A lone tyrosine stood among the leucines of a largely helical site on a spore coat protein from Anaeromicrobium, the target of this minibinder. All structures and binding effects described here came from computer prediction, not from laboratory measurement.

Target sequence: MKFHPYLSEKELLKDLLMSENQLSLSYTNSMTKSPSINLRQLLYECEKNVLQNQENIVNAMNKRGWNLSDQADYHYVLNVQDKYNSLLKDM

Starting binder: SIEEIEAILKNEEKTYKELAKAVAEMKAESGGDEDIDEFIAELEAILAQIAENIEIILEILEKEEEAAQ

The two are predicted to dock like this:
Amino acid sequence: MKFHPYLSEKELLKDLLMSENQLSLSYTNSMTKSPSINLRQLLYECEKNVLQNQENIVNAMNKRGWNLSDQADYHYVLNVQDKYNSLLKDM
Amino acid sequence: SIEEIEAILKNEEKTYKELAKAVAEMKAESGGDEDIDEFIAELEAILAQIAENIEIILEILEKEEEAAQ
């Protein structure tokens, strides 16, 4: 009945980190284009908050052992898929 | 430009709404589990930072709209 809770929560943090990474790029780009010192200062405050969120997300993942490289996650999925595909072929 | 800032606002608002929904669902299912409550608290800290950014962006847009008029 329930989905595997750690996989769902891990994907939530991965998606959130990707969103924060994109926001960081957007804030940085807007800062380089902004002619106003006041506007750049406000955008910089937003960027600092994004950097803090990125750190908080990574720390939350590290606490739970979720800070695996994409390559390690990829190999795990391939191993499960290979095993599953072998079972299906016996049918 | 105003268009770039509005796009950032939409992204922050989307992230906030999706995360807030996930937090609300986890709270409804928590049942007092300390590990889940800790995870919720961590997500709520992230929500607070996103909310602060939304407030700052709205201030930026207000200033940009006044300058455009």

The binder's first helix met that tyrosine, Y27, with I8 and E12. Its second helix ran along the site, from salt bridges with target K63 and R64 to a patch formed by target L39, L42 and L43. Each variant was built on the template, meaning the best design so far, and compared with it.

The predicted effect of F39L on affinity was beneficial. On the second helix, binder F39 had rested against target E9, L13, R64 and W66, and leucine kept all but W66. The smaller side chain may have fitted more easily while remaining hydrophobic, though the contacts alone did not explain the gain. This variant became the template.

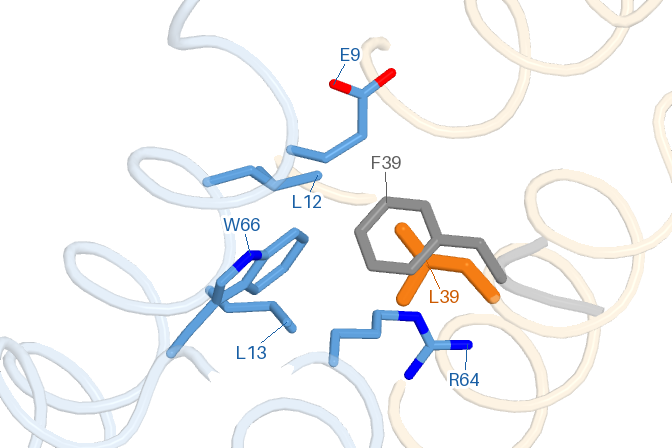
F39L beside target E9, L13, R64 and W66, with the old side chain gray, the new one orange and target residues blue. Throughout, dashed lines are the polar contacts of just the one model drawn; the discussion ignores those that don't recur across predictions.

For E12N/I56T, the model indicated impaired binding. Binder N12 kept the hydrogen bond to target Y27 and the contact with L23, but no longer packed against the tyrosine. Binder T56 still met target L42 and C46, with a smaller, more polar side chain. Either loss of nonpolar surface could have been responsible, and both mutations were dropped.

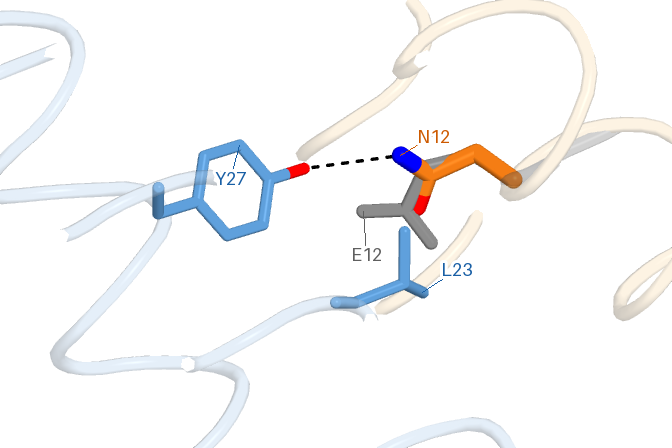
E12N with target L23 and Y27.

When A22Y/E52L was tried, predicted binding held steady. Tyrosine preserved the first helix's contact with target L12 and added a hydrogen bond to S8, while binder position 52 only grazed target N49 before and after. An extra hydrogen bond need not pay, since its partners must give up water to form it. The template was retained.

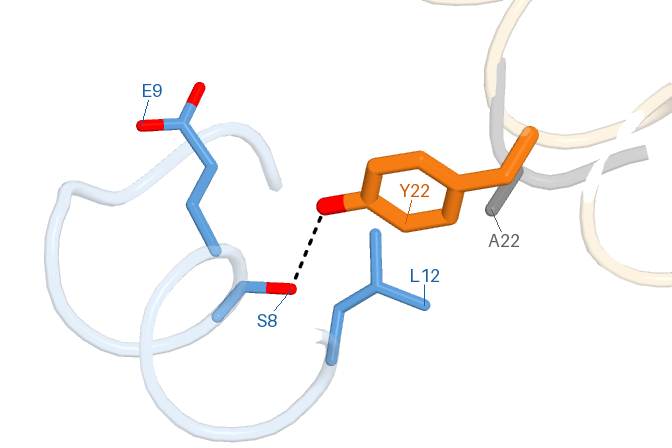
A22Y with target S8, E9 and L12.

All told, the T15N variant was expected to bind no differently, and it was set aside. Binder T15 had hovered near target L16, S19, E20 and L23, and asparagine stayed loosely near the last three. Neither small polar residue engaged the surface firmly.

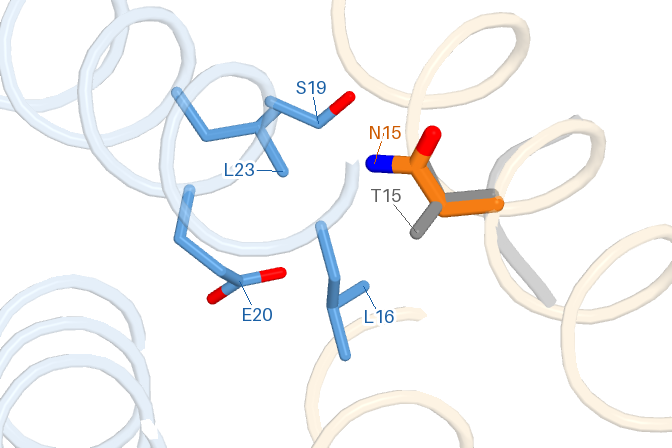
T15N with target L16, S19, E20 and L23.

Under I8Q/E64R, the modelled interface became far weaker. Binder I8 had lain against target S26 and Y27, and E64 had skimmed target L39. The variant docked differently, with Q8 hydrogen-bonded to target E20, and the new arginine paired with target E9 but close to the like-charged target R64. Losing a hydrophobic partner for the tyrosine plausibly unseated the binder, although the arginine could have contributed. Neither was kept.

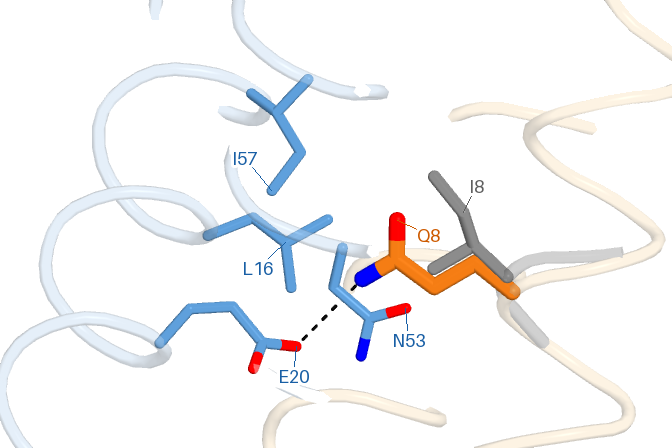
I8Q with target L16, E20, N53 and I57, the old binder overlaid on the new pose.

According to the prediction, E52T made the binder no better or worse at holding the target. Threonine, like glutamate and leucine before it, scarcely reached target N49, suggesting a peripheral position. Binder I56 picked up a contact with target E45, but the template stayed.

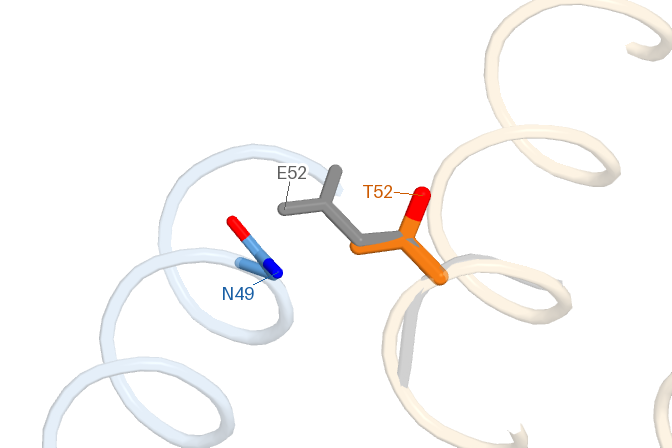
E52T with target N49.

No effect on affinity was expected from I36T, which was not adopted. Both side chains, early in the second helix, merely brushed target E9, so there was probably little hydrophobic contact to lose.

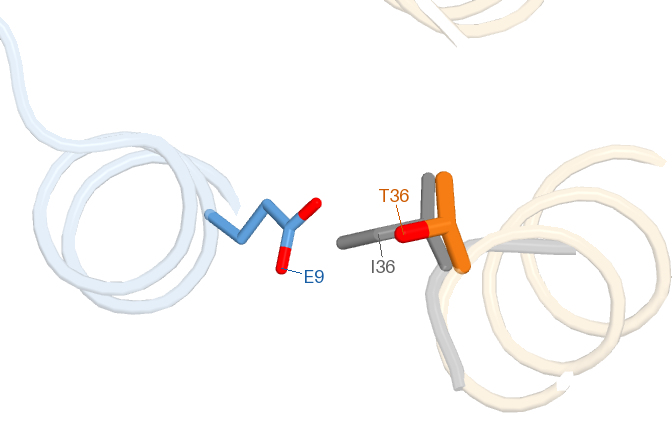
I36T with target E9.

The model returned unaltered binding for Q49E/K63E. Binder Q49 had leaned on target N49 and N53, with K63 at the fringe of target L42. In a different pose, E49 met target L23, while E63 hydrogen-bonded to the backbone of target E9 despite their like charges. A similar outcome thus concealed another arrangement, and the pair was left behind.

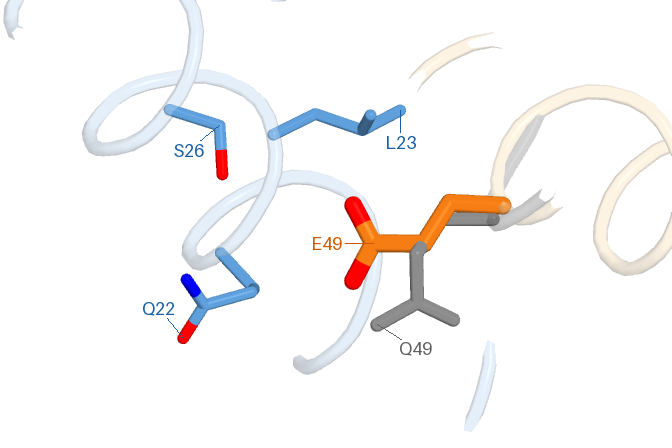
Q49E with target Q22, L23 and S26, the old binder overlaid on the new pose.

With E64L, computed binding stayed level. Near the end of the second helix, leucine settled against target L39, which glutamate had hardly reached, and binder K63 joined it. Binder I60, however, lost its contact with that same residue, so packing seemed to be redistributed more than increased. The template kept E64.

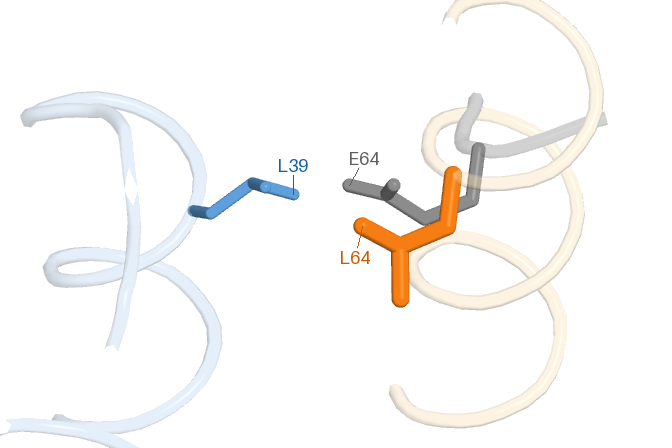
E64L with target L39.

Overall, the M26F/E64I variant was predicted to bind more weakly, and it was discarded. Binder M26 had lightly touched target E9 and L12, as E64 had target L39, but neither replacement found a lasting partner. The binder shifted, and its I60 came off target L39. Hydrophobic side chains evidently did not guarantee packing, though the cost could not be assigned to either mutation.

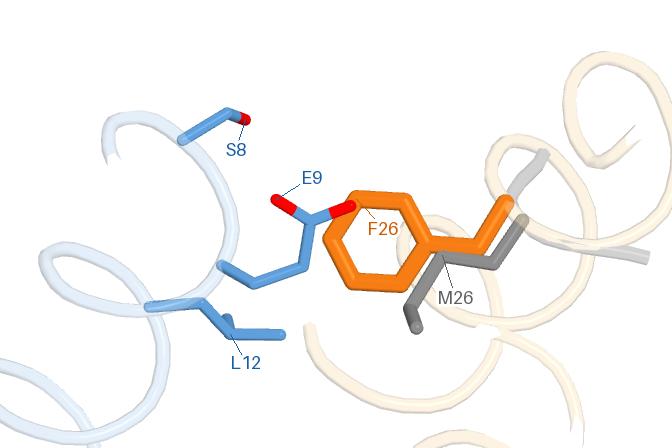
M26F with target S8, E9 and L12.

Under Q49W, the predicted interface became neither stronger nor weaker. The binder again docked differently, trading glutamine's contacts with target N49 and N53 for tryptophan's packing against Q22 and L23 and a hydrogen bond to S19. Both variants that replaced binder Q49 changed the pose, hinting that glutamine helped specify it. Q49 remained.

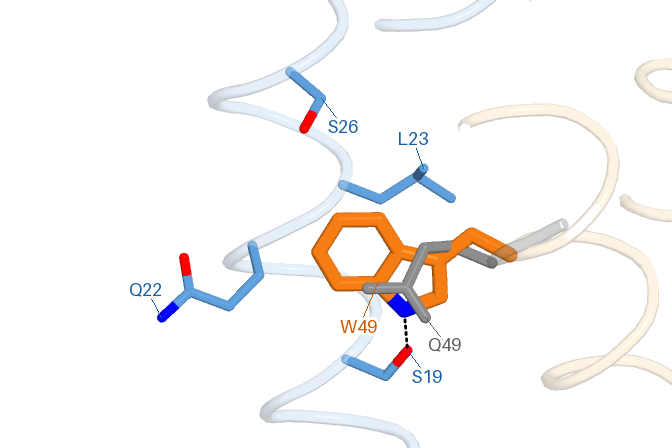
Q49W with target S19, Q22, L23 and S26, the old binder overlaid on the new pose.

I56F made the binder worse at holding the target, according to the prediction. Isoleucine had fitted against target L42 and C46, whereas phenylalanine met E45 and C46 in a shifted pose. The ring was probably too bulky to occupy the same place beside the leucine, and the template kept I56.

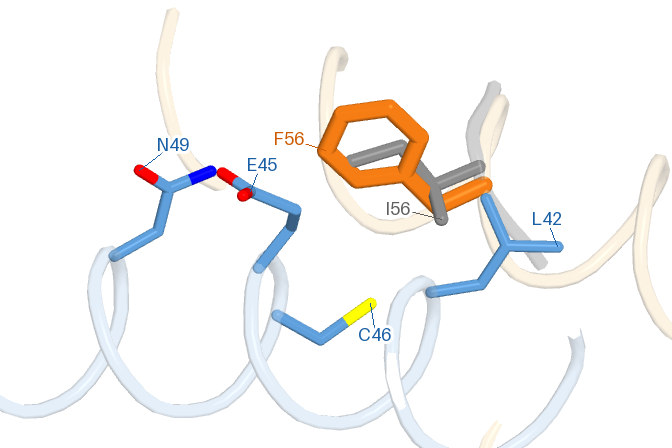
I56F with target L42, E45, C46 and N49.

E59I had no expected effect on affinity. Isoleucine remained as marginal to target L42 as glutamate had been, apparently too distant to exploit it. Binder M26 gained a contact with target E9 elsewhere, but the mutation was not carried forward.

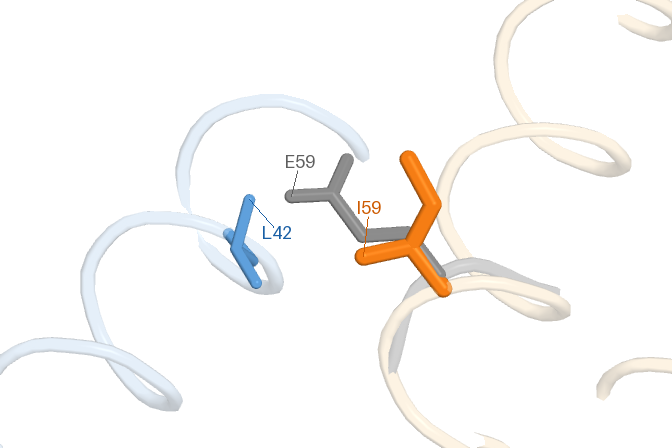
E59I with target L42.

For K63P, the model showed severely impaired binding. Lysine had only grazed target L42, and proline made no stable contact, but the binder shifted and its I60 lost target L43. Glutamate had been tolerated here alongside Q49E, so the likely cause was the backbone: proline lacks the amide hydrogen that a helix needs. It was rejected.

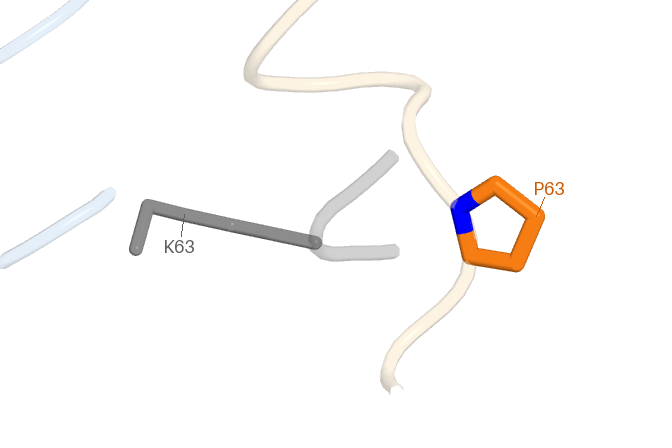
K63P, the old binder overlaid on the new pose, with no target residue near enough to draw.

When I60F was tried, modelled binding held steady. Isoleucine had touched target L39, L42 and L43, and phenylalanine kept the first two. New contacts from binder M26 to target E9 and binder I36 to target P5 may have offset the loss. The template was unchanged.

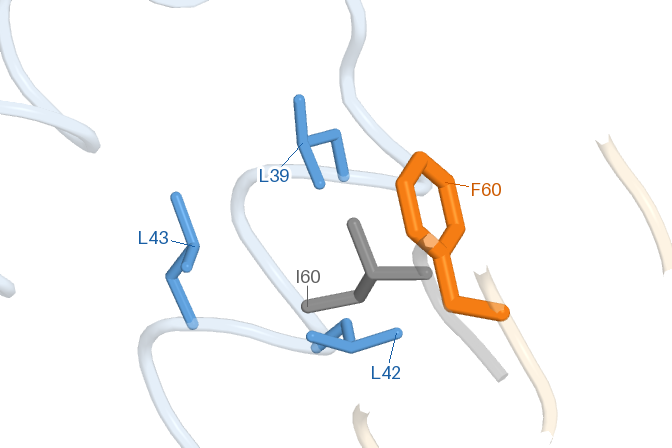
I60F with target L39, L42 and L43.

On balance, the E12R variant was predicted to bind far more weakly. Binder E12 had sat near the like-charged target E20, and arginine turned that into a salt bridge. Yet it gave up both the packing and the hydrogen bond with target Y27. As the pose shifted, binder I57 also left the tyrosine, and binder N53 lost its hydrogen bond to target N49. That network apparently mattered more than matching charges, and E12 stayed.

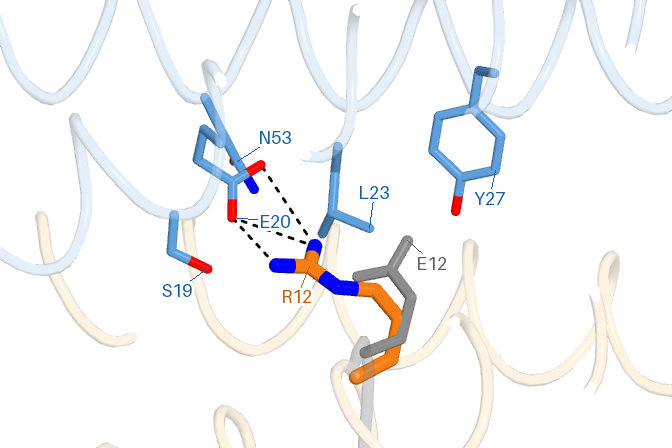
E12R with target E20, L23 and Y27.

Under N53T/I57T, the computed interface became weaker. Binder N53 had hydrogen-bonded to target N49 and the backbone of C46, while binder I57 lay against target Y27. In a different pose, T53 rested on target L16 and T57 hardly reached it. The shorter threonines probably could not maintain the original contacts, though their separate effects were unknown. Both were dropped.

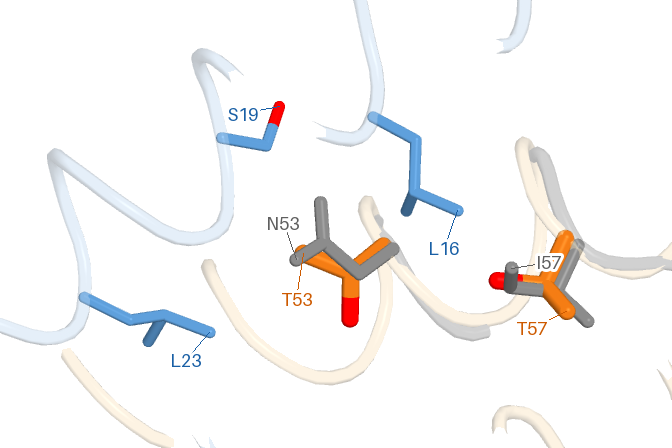
N53T/I57T with target L16, S19 and L23, the old binder overlaid on the new pose.

According to the prediction, E4G/A45V made the binder better at holding the target. Binder E4, salt-bridged to target K33 in the starting design, only skirted N29, S30 and K33 in the template, and glycine stayed faintly in touch with S30. Binder V45 just reached target N56, where alanine had had no regular partner. Binder I5 also gained packing against target L39, perhaps because the start of the first helix settled differently. Neither mutation could be credited alone, and the pair entered the template.

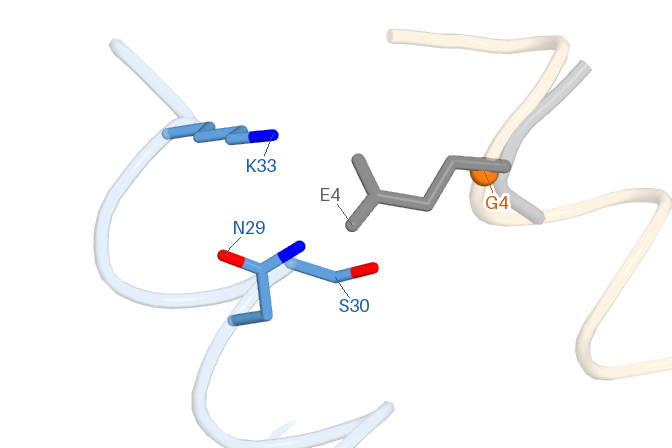
E4G with target N29, S30 and K33.

The predicted effect of N53F/I56L on affinity was strongly detrimental. Binder N53 had supplied hydrogen bonds to target C46 and N49, with I56 nestled against target L42 and C46. The variant could not be placed reliably, so its contacts offered no explanation. A phenylalanine side chain cannot make those hydrogen bonds, a plausible cause, but leucine's different branching may also have mattered. The template stood.

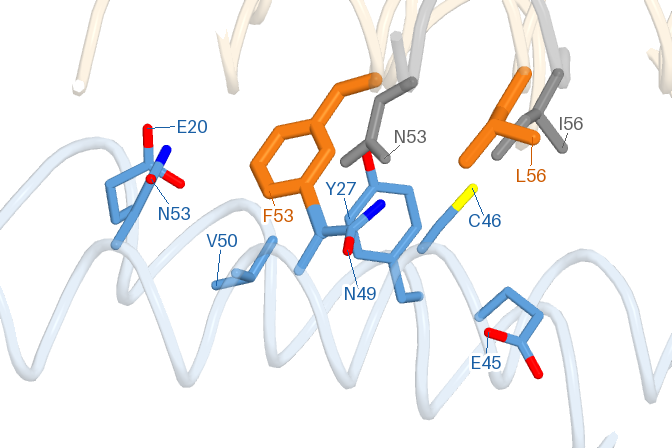
N53F/I56L with target Y27, E45, C46 and N49.

The best design was therefore E4G/F39L/A45V, with a confidently modelled interface and predicted binding far better than at the start.

Final binder: SIEGIEAILKNEEKTYKELAKAVAEMKAESGGDEDIDELIAELEVILAQIAENIEIILEILEKEEEAAQ

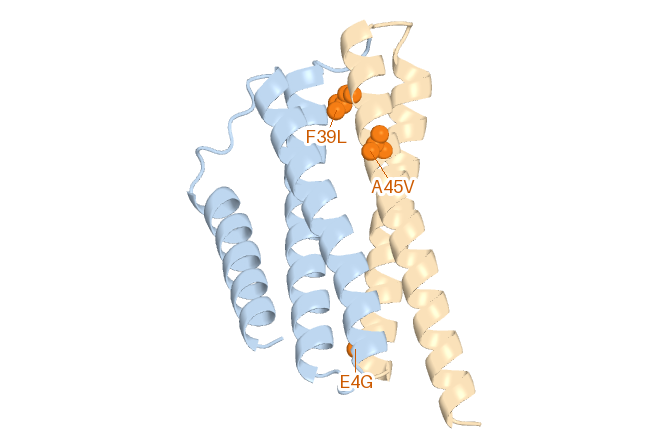
The final complex, with the target pale blue, the binder pale orange and the mutations E4G/F39L/A45V as orange spheres.

The predictions favored a binder that surrounded target Y27 with hydrophobic I8 and I57 and with E12, which both packed and hydrogen-bonded there. On the second helix, they favored polar N53 facing target C46 and N49, compact aliphatic I56 beside it, and a hydrophobic residue at 60 for the target's leucine patch. At binder position 39, leucine was preferred to phenylalanine, and G4 with V45 helped as a pair. Binder L19 and I46 covered target L16, E38 paired with target K63, and E42 with K63 and R64, although these four positions were never varied.

The predictions disfavored trading the tyrosine contacts for a salt bridge, an aromatic ring at binder position 56, proline late in the second helix, and the double mutants that removed binder I8 or N53. Hydrophobic replacements at the binder's peripheral positions 52, 59 and 64 brought no predicted gain.